# Nanobody design review: an ArsR family regulator

The target was an ArsR family transcriptional regulator from Actinomycetota.

Target sequence: MNNAEQLGEAAALLSAAADPIRLALLQQLADKGSSCVCDLQTQPPIPDNLLSYHLKVLRDCGLVIGERRGRWVDYSLTPDAIERLHQALPNPQTQGGEDK

Starting nanobody, numbered sequentially along the chain: EVQLVESGGGLVQPGGSLRLSCAASGFTFKYYLDSWVRQAPGKGLEWVATISPNTGTIDYVDSVKGRFTISRDNAKKSLYLQMNSLRAEDTAVYYCARFVITDTLTMYRGQGTLVTVSS

Computed backbone of the complex, before any changes:
Amino acid sequence: MNNAEQLGEAAALLSAAADPIRLALLQQLADKGSSCVCDLQTQPPIPDNLLSYHLKVLRDCGLVIGERRGRWVDYSLTPDAIERLHQALPNPQTQGGEDK
Amino acid sequence: EVQLVESGGGLVQPGGSLRLSCAASGFTFKYYLDSWVRQAPGKGLEWVATISPNTGTIDYVDSVKGRFTISRDNAKKSLYLQMNSLRAEDTAVYYCARFVITDTLTMYRGQGTLVTVSS
Repeated sequence: MNNAEQLGEAAALLSAAADPIRLALLQQLADKGSSCVCDLQTQPPIPDNLLSYHLKVLRDCGLVIGERRGRWVDYSLTPDAIERLHQALPNPQTQGGEDK
Repeated sequence: EVQLVESGGGLVQPGGSLRLSCAASGFTFKYYLDSWVRQAPGKGLEWVATISPNTGTIDYVDSVKGRFTISRDNAKKSLYLQMNSLRAEDTAVYYCARFVITDTLTMYRGQGTLVTVSS
């Protein structure tokens, strides 16, 4: 019941999503389900390490899961990723994350 | 017309410093991210640093953390990269890049400025 901790965690999660590149990646994974890093490039292609950086930000906050497959990594949304993002926003109808 | 023009590159000894500048003009887009990217000889494009104009969030590739500082001057429409403690591996053409949302995510970059770190 620490309001400062709850706001801090929500802000961290929202900050992880609040980037045009990261939002595009989340949308692509939501559309595809699971995707190899080589298939997740934006248009036009961005530097590989920038893509990896953004995926790490999303992974570190728990929005995506990476699974290594040889020299490749497959990414997918964490099962509750989108719900967690919605719950991080204020909602006039709900308080304290009471969802069914 | 969208333009990004980099300057400030040159030859410097290891351990030295340079400050890169980027002047942006012709942008009418409301949402964008500013970055520095670089390309070493014979290598692909590597991201170095990003600054978000909306939140002020700054991030760096691990290899430059503590040595490089990205900054902006909104009044001058300029982006800067202060590079300290330069190493031979920092030798590259440096580009400022702007990532803009349209129908897709588009990267604009300038012509680049060469940084050579050599004894």

All structures and outcomes here came from computing and comparing predicted complexes, and none was measured.

## CDR3 and CDR1 at the target's Pro20 helix and Gln43 loop

The first mutant carried Thr106→Asn in the binder's CDR3, where threonine had only grazed the target's Gln43 and Pro44. In the prediction, it appeared to impair binding severely. No reliable placement emerged, and the starting design was kept. Such light contacts did not explain the loss, though the branched threonine may have helped shape CDR3.

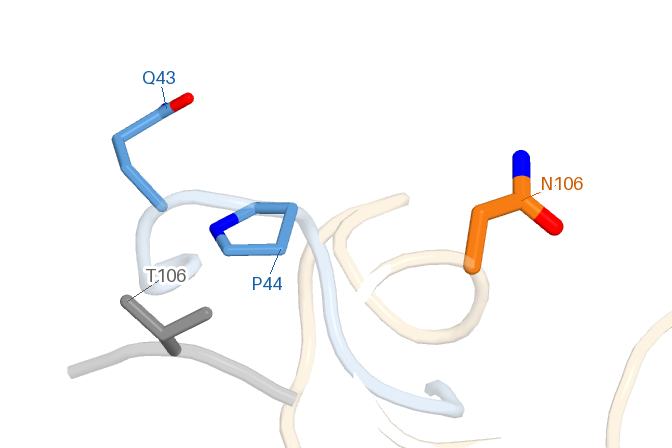
Thr106→Asn overlaid on the earlier pose, with the old side chain gray, the new one orange, and target Gln43 and Pro44 blue. Here and below, any dashes link polar atoms that lie close in one sampled model; the discussion ignores those that don't recur across predictions.

Ile101→Phe enlarged a CDR3 residue that rested on the target's Pro20. The predicted call was no difference, so it was not adopted. The ring reached target Ile21 as well as Pro20, but the added contact evidently counted for little in this setting.

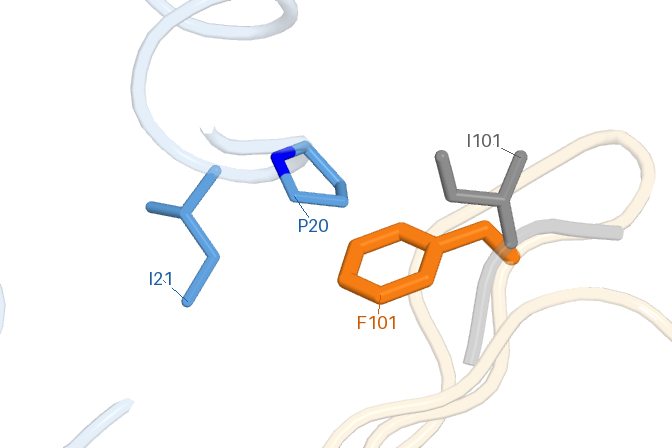
Ile101→Phe beside target Pro20 and Ile21.

Leu33→Asp in CDR1 came with Phe99→Glu in CDR3. The leucine had touched target Pro20, and the phenylalanine target Ile21, Ile46 and Leu50. Introduced into the starting design, the pair produced a large loss in predicted binding. The complex could not be modelled with confidence. Burying carboxylates against nonpolar side chains was probably costly, though neither mutation could be blamed alone.

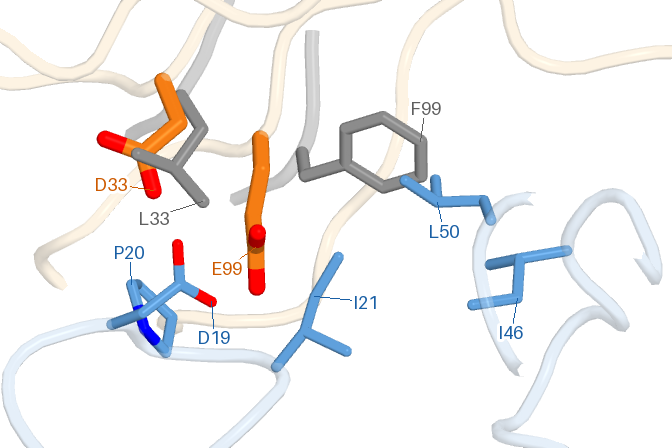
Leu33→Asp and Phe99→Glu overlaid on the earlier pose, with target Pro20, Ile21, Ile46 and Leu50.

Leu33→Phe and Ile101→Val changed two residues that both lay against target Pro20. Together they appeared to have no effect on predicted binding, and the starting design stayed. The binder's Phe33 added target Ile21, while both new residues held Pro20. The mutations may each have been neutral, or may have offset one another.

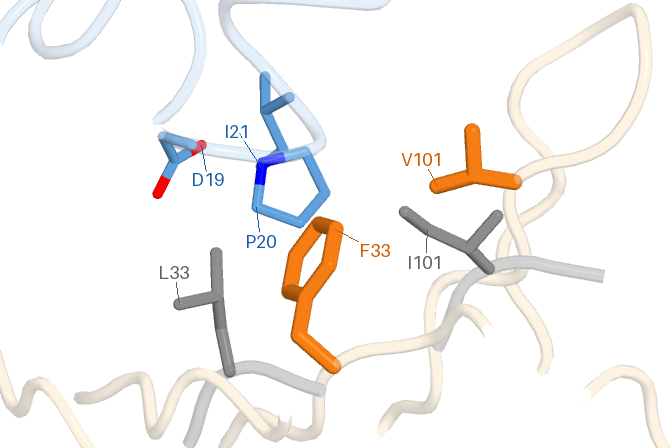
Leu33→Phe and Ile101→Val near target Asp19, Pro20 and Ile21.

Leu33→Met was paired with Leu105→Ile in CDR3, replacing one leucine on target Pro20 and another on target Ile21 and Thr42. The predicted call was better, and this became the best design so far. The binder's Met33 spread across target Asp19, Pro20 and Ile21. Its Ile105 met target Ile21 and Ala24 and formed a backbone-to-backbone hydrogen bond with Gln43. Isoleucine branches at the beta carbon and favors an extended backbone, which may have encouraged that bond, but this mutant did not separate the two contributions.

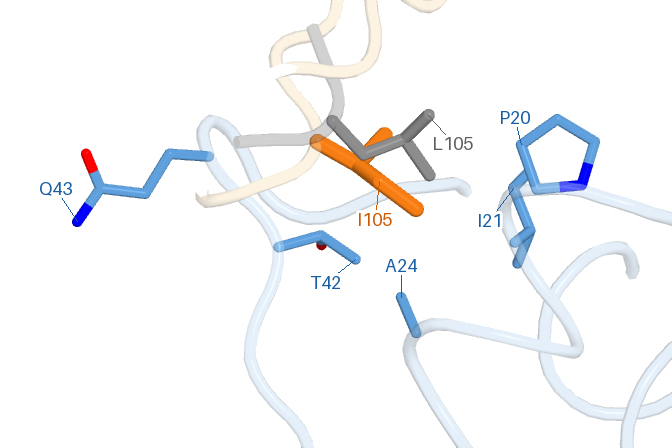
Leu105→Ile among target Ile21, Ala24, Thr42 and Gln43.

Ile101→Phe was then tried on this background, where the isoleucine still contacted only target Pro20. Introduced into the best design so far, it produced a gain in predicted binding and was carried forward. The ring covered target Pro20 and Ile21, just as it had when it made no difference. The binder's Met33 and Ile105 may have made the same contacts more useful by completing a hydrophobic cluster around them.

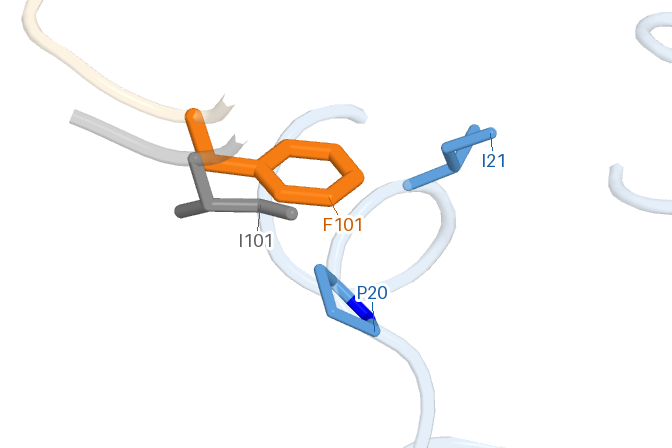
Ile101→Phe with target Pro20 and Ile21.

Ile105→Glu replaced a residue that now lay against target Ile21 and Thr42, with its backbone bonded to Gln43. It appeared to impair modelled binding greatly and was dropped. No dependable pose was found, plausibly because a charged group would have had to shed water beside the target's nonpolar Ile21.

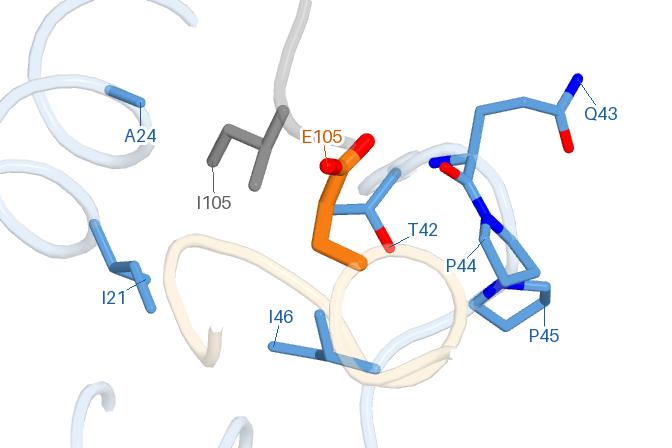
Ile105→Glu overlaid on the earlier pose, with target Ile21, Ala24, Thr42 and Gln43.

## Around the target's Pro20

Ser52→Asn altered a CDR2 residue that had no consistent contact with the target. The predicted call was better, and Asn52 joined Met33, Phe101 and Ile105 in the best design so far. The asparagine only brushed target Pro20, too little to explain the gain. Its amide may have steadied the binder's own loop.

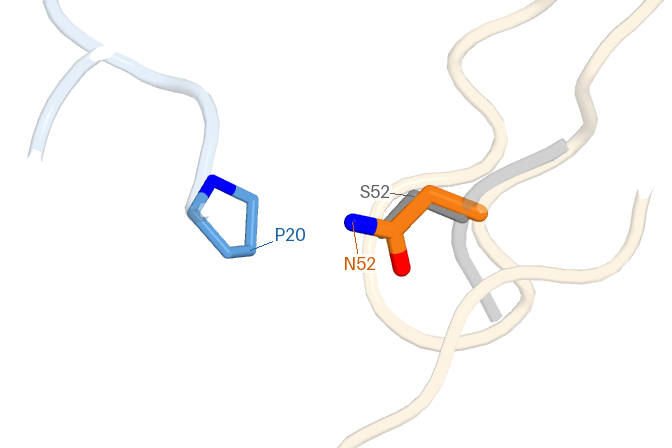
Ser52→Asn near target Pro20.

Phe101→Tyr added a hydroxyl to the ring covering target Pro20 and Ile21. In the best design so far, it produced a loss in predicted binding, so phenylalanine stayed. Tyrosine kept Pro20 but lost Ile21, suggesting that a polar tip sat poorly on this nonpolar patch.

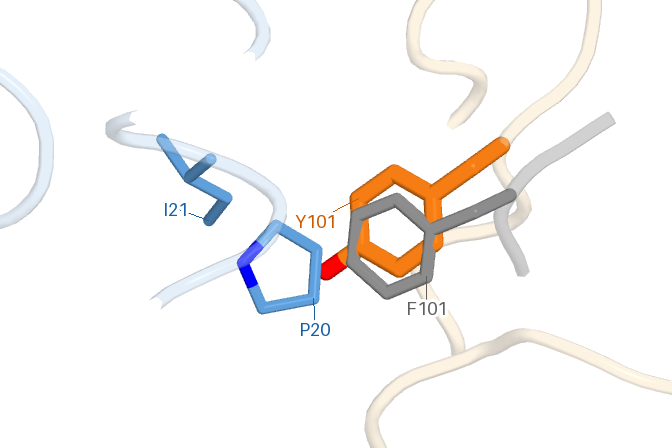
Phe101→Tyr beside target Pro20 and Ile21.

## CDR2 at the target's Tyr53

Asp59→Gly removed a CDR2 side chain that both leaned on and hydrogen-bonded to target Tyr53, while lying near the like charge of target Asp19. In the model, it appeared to impair binding sharply and was not kept. Glycine scarcely reached Tyr53, the pose shifted, and the binder's Met33 came off target Ile21. The aspartate probably helped orient the whole nanobody.

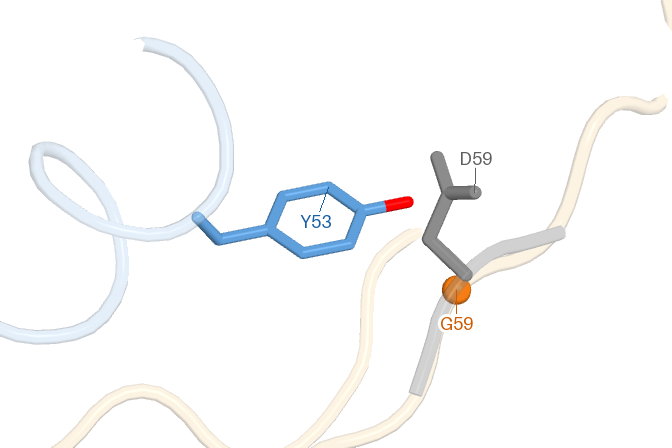
Asp59→Gly with target Tyr53.

Asp59→Arg reversed the charge at the same contact with target Tyr53. The predicted call was far worse, and aspartate was retained. Arginine still hydrogen-bonded to Tyr53 but no longer lay against it. Relieving the repulsion with target Asp19 was evidently not enough, and both substitutions suggested that a close fit to the tyrosine mattered.

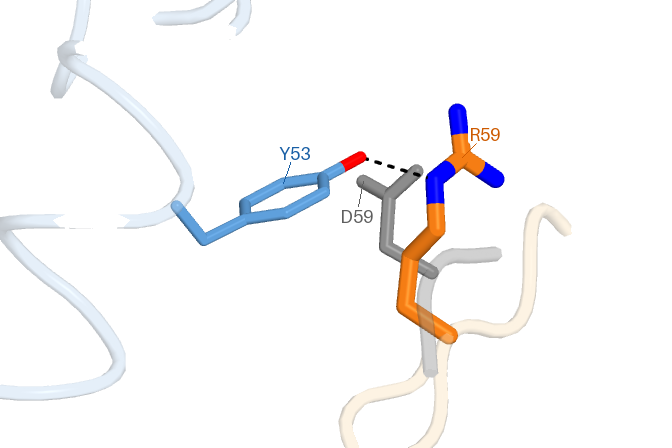
Asp59→Arg with target Tyr53.

## CDR3 between the target's helices and loop

Ile105→Tyr put an aromatic ring where isoleucine touched target Ile21 and Thr42 and bonded to the Gln43 backbone. Introduced into the best design so far, it produced a large loss in predicted binding and was set aside. Tyrosine lay on target Gln43 and Pro44 instead, without the hydrogen bond. It was probably too bulky for the original site.

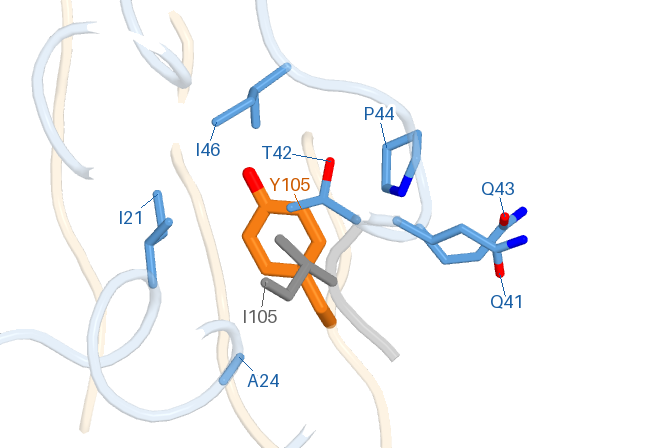
Ile105→Tyr among target Ile21, Thr42, Gln43 and Pro44.

Ile105→Leu restored the starting residue at that same site on target Ile21, Thr42 and Gln43. It appeared to impair predicted binding severely, so isoleucine remained. Leucine kept both packing partners, but the backbone bond disappeared, as did the contact between binder Met33 and target Ile21. This reversal isolated the value of Ile105 in this background and suggested that branching mattered beyond hydrophobicity.

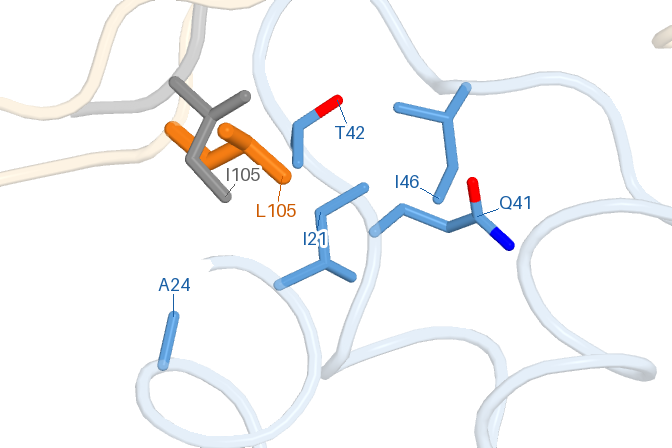
Ile105→Leu among target Ile21, Ala24 and Thr42.

Ile105→Gln exchanged the hydrocarbon against target Ile21 and Thr42 for a flexible, neutral amide. The predicted call was far worse, and the mutant was dropped. Its position on the target was uncertain. Since uncharged glutamine fared like glutamate, charge alone was unlikely to explain the earlier loss.

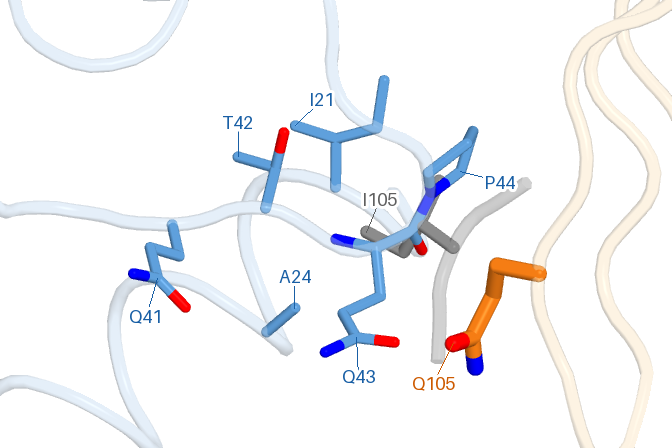
Ile105→Gln near target Ile21, Ala24, Thr42 and Gln43.

Phe99→Arg replaced a ring that by now rested on target Ile46 and Leu50. Placed in the best design so far, it produced a steep loss in predicted binding and was not adopted. No convincing complex emerged. This hydrophobic patch probably could not compensate for burying a charge, consistent with the earlier double mutant containing Glu99.

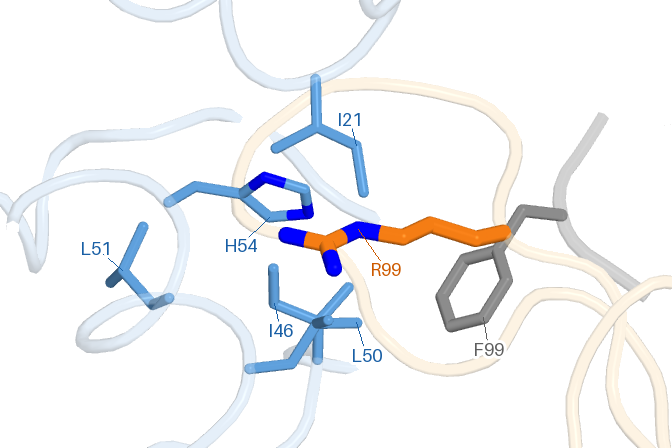
Phe99→Arg overlaid on the earlier pose, with target Ile21, Ile46 and Leu50.

Ile105→Asn brought a shorter amide to the site on target Ile21 and Thr42. It appeared to impair computed binding greatly, leaving isoleucine in place. The binder again lacked a trustworthy pose. Asparagine is fairly close to isoleucine in length, so its polarity and lack of beta branching were the likelier problems.

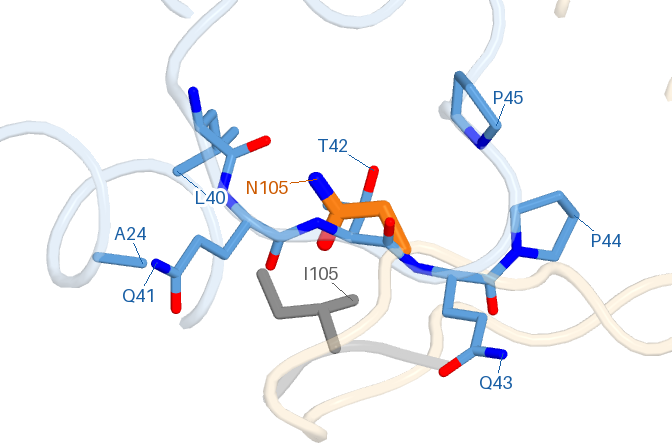
Ile105→Asn overlaid on the earlier pose, with target Ala24, Thr42, Gln43 and Pro44.

Phe101→Leu swapped the ring on target Pro20 and Ile21 for a smaller aliphatic group. The predicted call was far worse, and the ring was kept. Leucine only skimmed target Pro20 and Ala24. Aromatic faces stack well against proline, and this background seemed to need that breadth as well as nonpolar character.

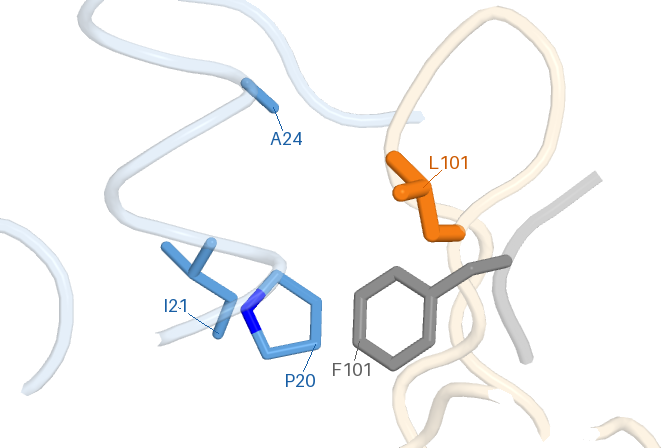
Phe101→Leu beside target Pro20, Ile21 and Ala24.

Ile105→Thr preserved beta branching at the contact with target Ile21, Thr42 and Gln43, in a smaller, more polar residue. Introduced into the best design so far, it produced a loss in predicted binding and was not kept. Threonine made only glancing contact with target Thr42, Gln43 and Pro44, and lacked the backbone bond. Its branch may explain why the loss was milder than with other replacements, but branching alone did not suffice.

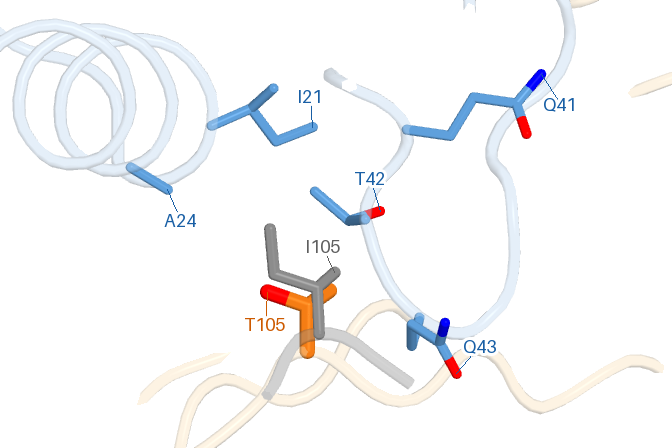
Ile105→Thr among target Ile21, Thr42 and Gln43.

Ile105→Thr was also combined with Thr106→Gln, changing both the contact with target Ile21 and Thr42 and a neighbor that grazed target Gln43. The pair appeared to impair predicted binding, and neither was adopted. The binder's Thr105 settled on target Pro44, while its Gln106 lightly touched Gln43 and Pro44. The glutamine apparently did not make up for the lost Ile21 packing and backbone bond.

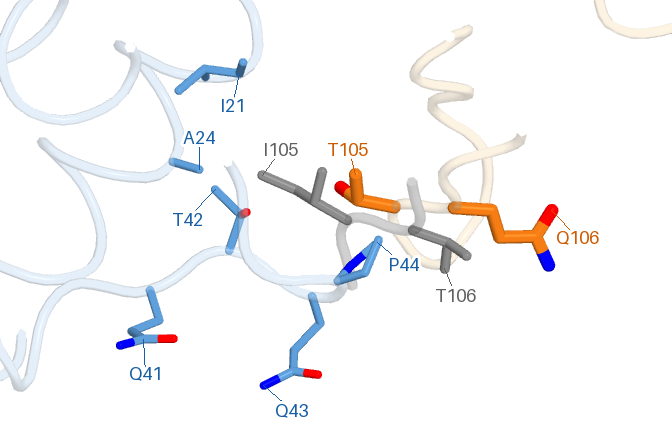
Ile105→Thr and Thr106→Gln near target Ile21, Thr42, Gln43 and Pro44.

## The whole interface

The best design overall carried Leu33→Met, Ser52→Asn, Ile101→Phe and Leu105→Ile. It was predicted to bind far better than the start, with moderate confidence in the modelled interface.

Final sequence: EVQLVESGGGLVQPGGSLRLSCAASGFTFKYYMDSWVRQAPGKGLEWVATINPNTGTIDYVDSVKGRFTISRDNAKKSLYLQMNSLRAEDTAVYYCARFVFTDTITMYRGQGTLVTVSS

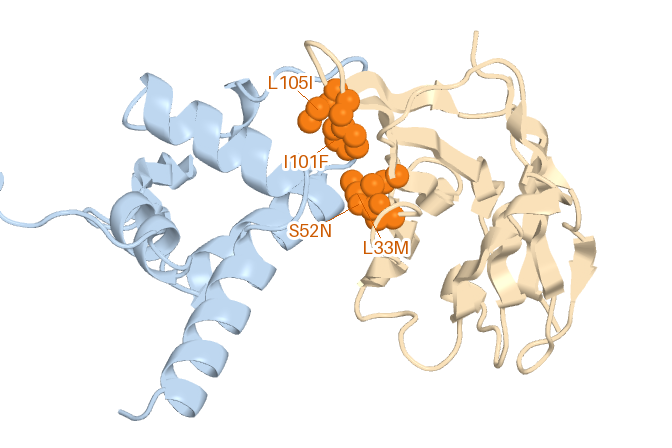
The final complex, with the target pale blue, the binder pale orange, and side chains that differ from the start as orange spheres.

The predictions favored nonpolar cover for the target's Pro20 and Ile21, supplied by the binder's Met33, Phe101 and Ile105. Position 105 did best with a side chain both hydrophobic and beta-branched, and only isoleucine gave the backbone bond to target Gln43. Position 101 favored phenylalanine once Met33 and Ile105 were present, although Met33 was never tested alone. Elsewhere on the binder, the predictions favored Phe99 against target Ile46 and Leu50, the short Asp59 against target Tyr53, and Asn52 and Thr106, whose contacts did not explain their value.

Several untested binder residues also carried the modelled interface. Framework Leu45 and Trp47 rested on target Pro47, and the tryptophan also met target Asn49, Leu50 and Tyr53, with a backbone hydrogen bond to Asn49. In CDR3, Thr104 bonded to the backbone of target Gln41, and Met107 lay on target Pro44.

The predictions argued against charge at binder position 99, polar or bulky residues at 105, glycine or arginine at 59, and asparagine at 106. Even conservative swaps such as Ile105→Leu and Phe101→Tyr cost predicted binding, so shape deserved as much care as hydrophobicity.